Reshaping a minibinder against a bacterial polysaccharide deacetylase

The target is a polysaccharide deacetylase family protein from Brevibacillus choshinensis, possibly just one domain of it: MNLSYKTDESVLSVEMFEKQMKYLHDNDFHVLSLDELQAFIKGQKKVPPRSVVITFDDGYKSNLIYAYPILQKYGYQATMFVITHMLPTSPQPFNANKLTMVSFAEMQQVRDVFSFQSHTDNMHKKKGAAPYLIAMPEQDVKNDLLRSKQMVHARFFAYPYGMYNSRVVRLLRETGYEMAFTTNRAYARQTLDVYRIPRFSIYRSTTMKAFTEIVTGQYK

The starting design is a helical minibinder of 86 residues: MRRRDRDDDEDDEEFLKRLRRYVKAFLEVQKLILEFMKRKKKLKGEEVEELKEELREELRRHFARSGFWSPKQVERWVKLELSAVR

The binder's first helix lies across the target, running from Lys22 and Glu18, over a largely nonpolar patch around Ile65 and Pro69, to a loop carrying Pro93 and Phe94. Its third helix sits against target Pro91, Ala105, Glu106 and Gln109. Every structure and binding effect here is computed, not measured.

The first mutant is Ile33Leu, at a first-helix position that rests on target Pro93. The complex is predicted to be tighter than with the starting design, so this becomes the current lead. Leucine keeps the proline contact, while binder Leu27 now reaches target Ile65 and binder Ala84 reaches Pro93. Moving the side chain's branch away from the backbone may let the helices settle closer.

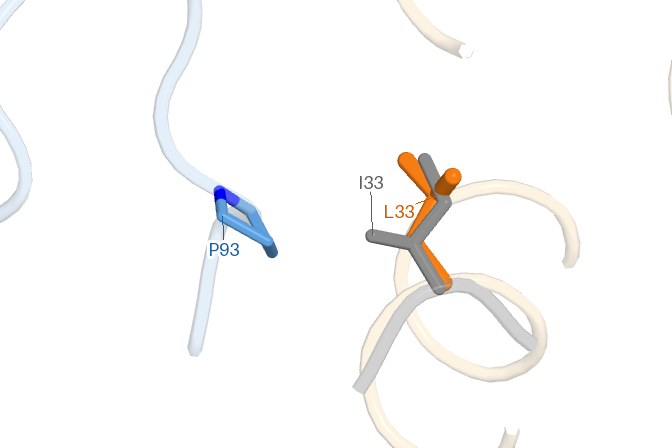
Ile33Leu beside target Pro93, with the old side chain gray, the new one orange and target residues blue. Dashes in these pictures mark polar contacts in a single prediction; the text counts only contacts that most of the models share.

Arg3Pro and Arg4Pro alter the binder's N-terminal loop, where neither arginine has a lasting hold on the target. Versus the current lead, the pair is predicted to bind worse. Pro3 meets target Gln72 and Pro4 grazes it, but binder Leu27 loses target Ile65. A stiffer tail may nudge the helix out of place.

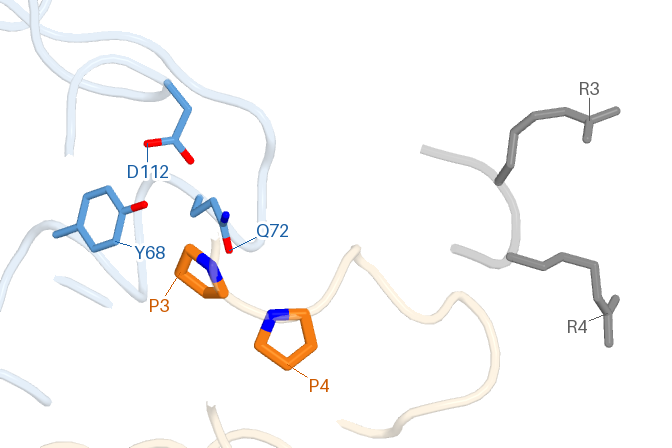
Arg3Pro and Arg4Pro near target Tyr68, Gln72 and Asp112, with the old binder laid onto the new pose.

Gln30Asn shortens a first-helix residue that lies against target Phe94 and hydrogen bonds to both its backbone and target Lys61. This variant shows greatly reduced binding in the model. Asparagine keeps the Phe94 interactions and touches Pro93, but the Lys61 bond disappears, as does binder Leu27's contact with Ile65. One carbon shorter, it probably cannot span both partners.

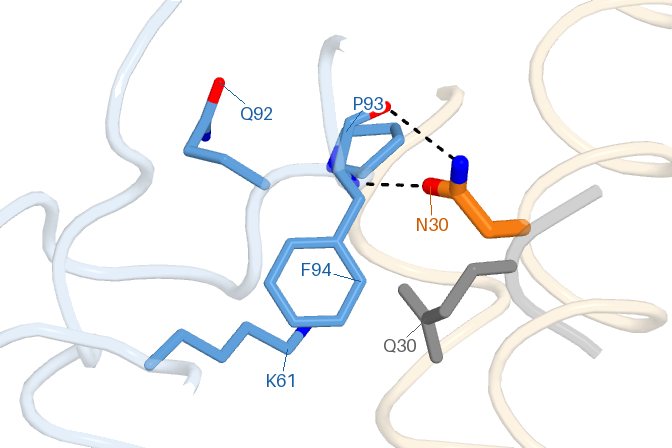
Gln30Asn with target Lys61, Gln92, Pro93 and Phe94.

Next come Phe68Tyr and Leu80Arg. The phenylalanine, in a binder loop, touches target Pro69, while the third-helix leucine sits against target Pro91, Ala105 and Glu106. Here's the deal with this mutant: it is expected to bind far worse. It cannot be placed reliably, so there are no new contacts to read. Arginine may be too long for the site despite the nearby glutamate, though the tyrosine could also be responsible.

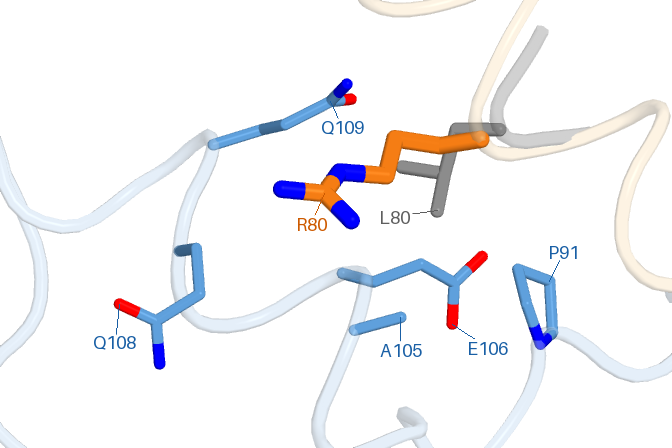
Leu80Arg with target Pro91, Ala105, Glu106, Gln108 and Gln109.

Ser83Thr adds a methyl group to a third-helix residue that only brushes target Ser90 and Pro91. The modelled complex is about as tight as with the current lead, which stays. Threonine brushes the same residues, suggesting the methyl finds little to bury. Binder Phe15 loses target Ile70 at no evident cost.

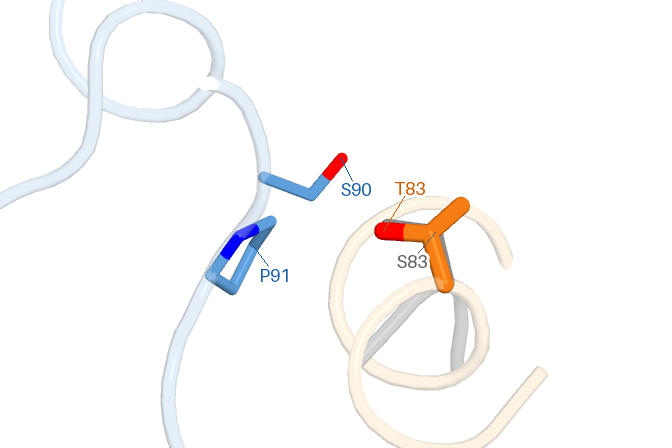
Ser83Thr beside target Ser90 and Pro91.

Leu27Phe and Gln30Glu change neighboring turns of the first helix, where the leucine touches target Ile65 and Phe94 and the glutamine links Lys61 to the Phe94 backbone. Against the current lead, predicted binding is far worse, and no trustworthy pose emerges. Glutamate might pair with the lysine, but it lacks glutamine's hydrogen bond donor, and phenylalanine may crowd the site. Either could explain the loss.

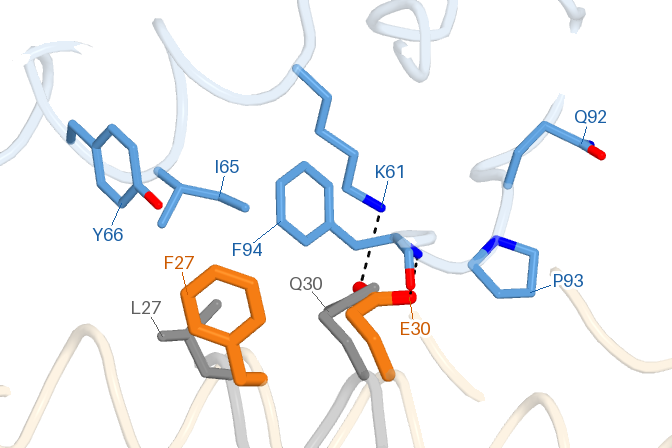
Gln30Glu and Leu27Phe with target Lys61, Ile65, Tyr66, Gln92, Pro93 and Phe94.

Asp12Asn and Leu16Ile sit early in the first helix. The aspartate forms a salt bridge with target Lys22, and the leucine leans on target Glu18. The variant shows reduced computed binding. Both new residues still touch those partners, but the salt bridge is gone, and binder Phe15 and Leu27 lose target Ile70 and Ile65, respectively. The missing charge is a plausible cause, although isoleucine also suits a helix less well.

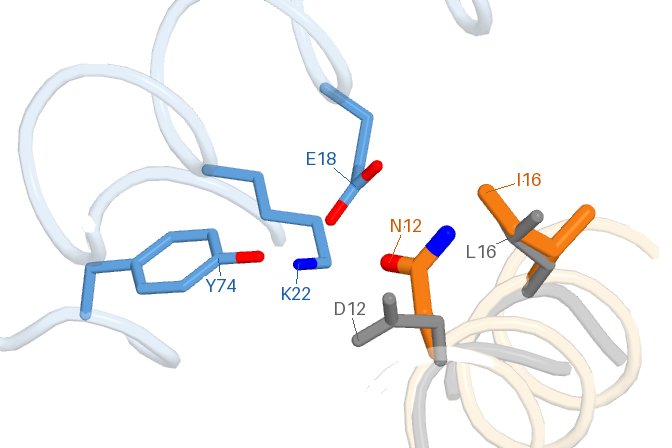
Asp12Asn and Leu16Ile with target Glu18, Lys22 and Tyr74.

Another mutant pairs Asp12Asn with Phe15Gln, replacing the Lys22 salt bridge partner and a ring that touches target Glu18, Ile70 and Lys73. This one is predicted to bind the target worse. Gln15 hydrogen bonds to Lys73 but gives up Glu18 and Ile70, and the salt bridge is again absent. Both Asp12Asn mutants point toward a role for that charge, but neither isolates it.

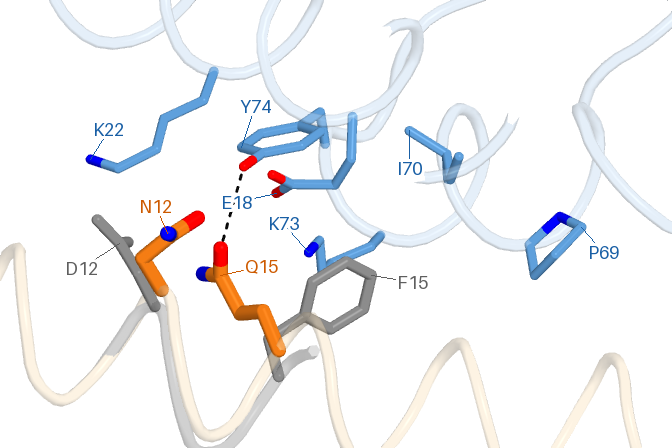
Phe15Gln and Asp12Asn with target Glu18, Lys22, Pro69, Ile70, Lys73 and Tyr74.

Leu19Tyr and Met37Val both lie on the first helix, the leucine among target Val14, Pro69 and Ile70, the methionine just grazing Pro93. The complex is predicted to be looser than with the current lead. Tyr19 keeps the leucine's contacts, touches target Tyr66 and hydrogen bonds to its backbone, and binder Arg76 gains a bond to target Gln109. Val37 has no stable partner. The added contacts don't explain the result; the ring may be too bulky, or the methionine may be missed.

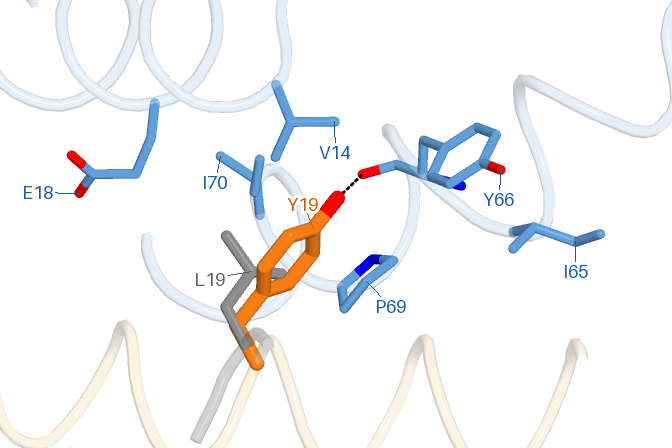
Leu19Tyr with target Val14, Glu18, Ile65, Tyr66, Pro69 and Ile70.

Glu81Trp replaces a third-helix residue that forms a salt bridge with target Lys61 but also lies near the like-charged Glu106. Versus the current lead, it binds far worse in the prediction. Tryptophan merely rests against the lysine. Binder Tyr22 gains a bond to the target's Ile65 backbone, but binder Leu27 loses Ile65, and Leu33 and Ala84 lose Pro93. The salt bridge seems to outweigh the repulsion, and the large ring may also push the helices away.

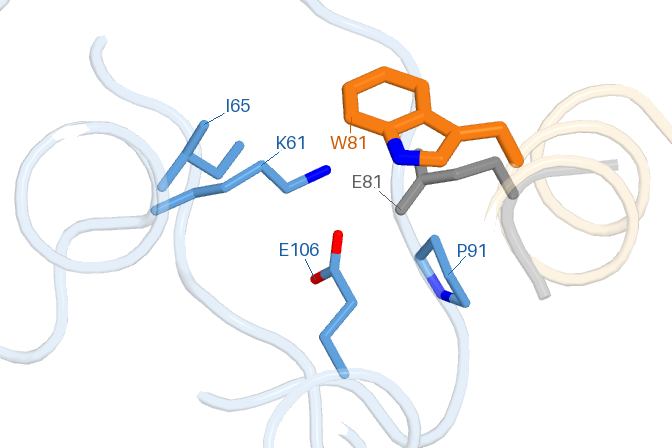
Glu81Trp with target Lys61, Ile65, Pro91 and Glu106.

Met37Trp changes only the methionine that skims target Pro93. The variant shows sharply reduced predicted binding. Tryptophan finds no lasting contact, binder Phe15 loses target Ile70, and binder Arg76 picks up target Gln109. These small shifts don't account for so large a drop.

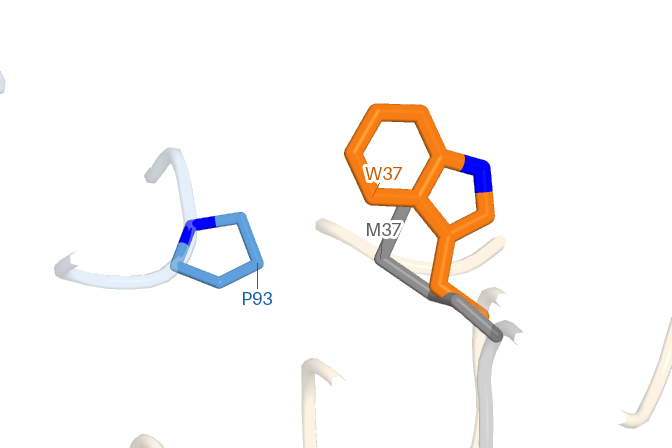
Met37Trp near target Pro93.

Leu19Val and Leu80Val shrink a leucine on each contacting helix. The first touches target Val14, Pro69 and Ile70, the second Pro91, Ala105 and Glu106. This mutant is expected to bind far better and becomes the current lead, with Leu33 retained. Val19 lets go of Val14, while Val80 trades Pro91 for Gln109. Binder Tyr22 gains target Tyr68 and binder Glu81 gains Pro91, although binder Arg18 now nears the like-charged Lys73. Smaller side chains may allow a closer fit, but neither mutation can be credited alone.

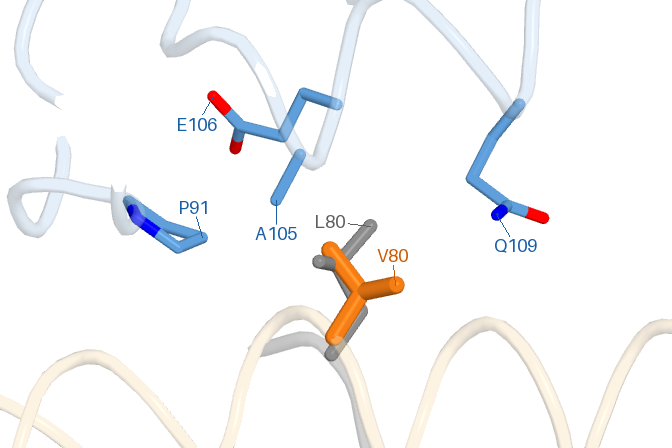
Leu80Val with target Pro91, Ala105, Glu106 and Gln109.

Val23Ile enlarges a first-helix residue that rests on target Tyr66. The computed complex is about as tight as with the current lead, so valine stays. Isoleucine also reaches target Val14 and Ile65. There appears to be room for the extra carbon, but little reward.

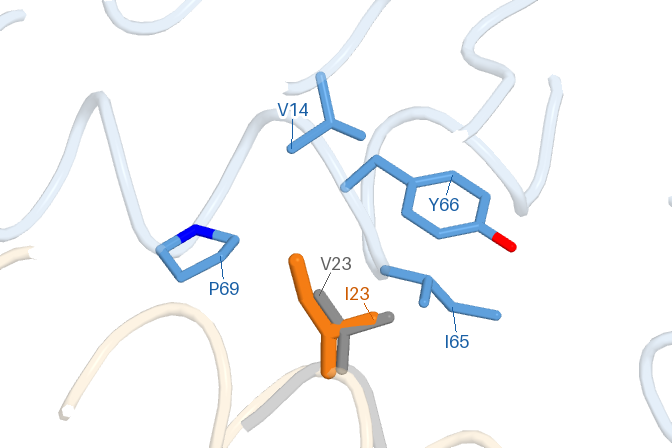
Val23Ile with target Val14, Ile65, Tyr66 and Pro69.

Tyr22Lys comes with Met37Gln. The binder's tyrosine hydrogen bonds to the backbone of target Leu64 and covers Ile65, Tyr68 and Pro69, while the methionine touches Pro93. Compared with the current lead, the pair is predicted to bind far worse. Its position on the target is uncertain. Swapping a well-seated ring for a flexible, charged chain is a likely cause, though the glutamine may contribute.

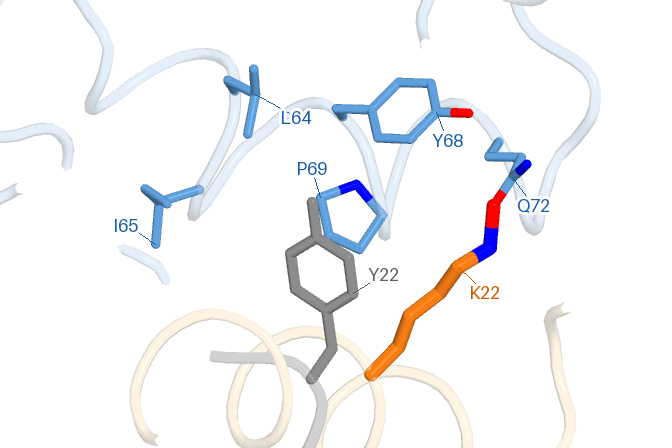
Tyr22Lys with target Leu64, Ile65, Tyr68, Pro69 and Gln72.

Leu16Lys and Val19Phe replace the leucine against target Glu18 and the valine against Pro69 and Ile70. This variant shows reduced binding in the model. Lysine makes no stable contact despite the nearby glutamate. Phenylalanine regains target Val14, and binder Arg18 moves away from Lys73. As with Tyr19, a ring here may hold the helix off the surface, but both rings came with a second mutation.

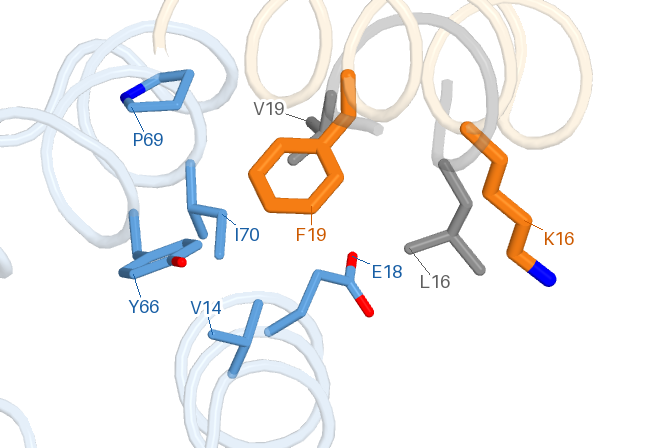
Val19Phe and Leu16Lys with target Val14, Glu18, Tyr66, Pro69 and Ile70.

The best design overall carries Leu19Val, Ile33Leu and Leu80Val. It has a confidently modelled interface and is predicted to bind far better than the starting design: MRRRDRDDDEDDEEFLKRVRRYVKAFLEVQKLLLEFMKRKKKLKGEEVEELKEELREELRRHFARSGFWSPKQVERWVKVELSAVR

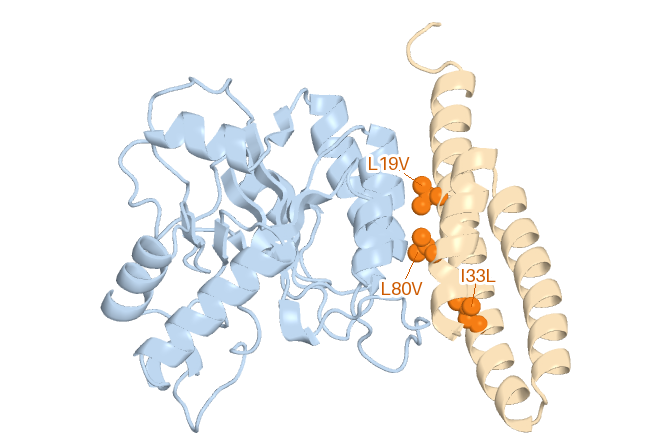
The final complex, with the target pale blue, the binder pale orange and side chains that differ from the start as orange spheres.

For this target, the predictions favor close-fitting nonpolar side chains with well-placed polar anchors. On the binder, that means valines at 19 and 80, favored as a pair, and Leu33 and Met37 against target Pro93. The aromatic Phe15, Tyr22 and Phe68 surround the target's Pro69 and Ile70 patch, and Leu27 spans target Ile65 and Phe94. Binder Gln30 appears to need its full reach between target Lys61 and the Phe94 backbone. Glu81 should stay acidic for Lys61, and probably Asp12 for Lys22. Positions 23 and 83 tolerate an extra methyl without predicted gain.

The predictions argue against tryptophan at 37 or 81 and a shorter amide at 30. On evidence from paired mutations, they also discourage rings at 19 or 27, new charges at 16, 22, 30 or 80, and prolines at 3 and 4. Extra contacts from a larger side chain are not enough to expect tighter binding here.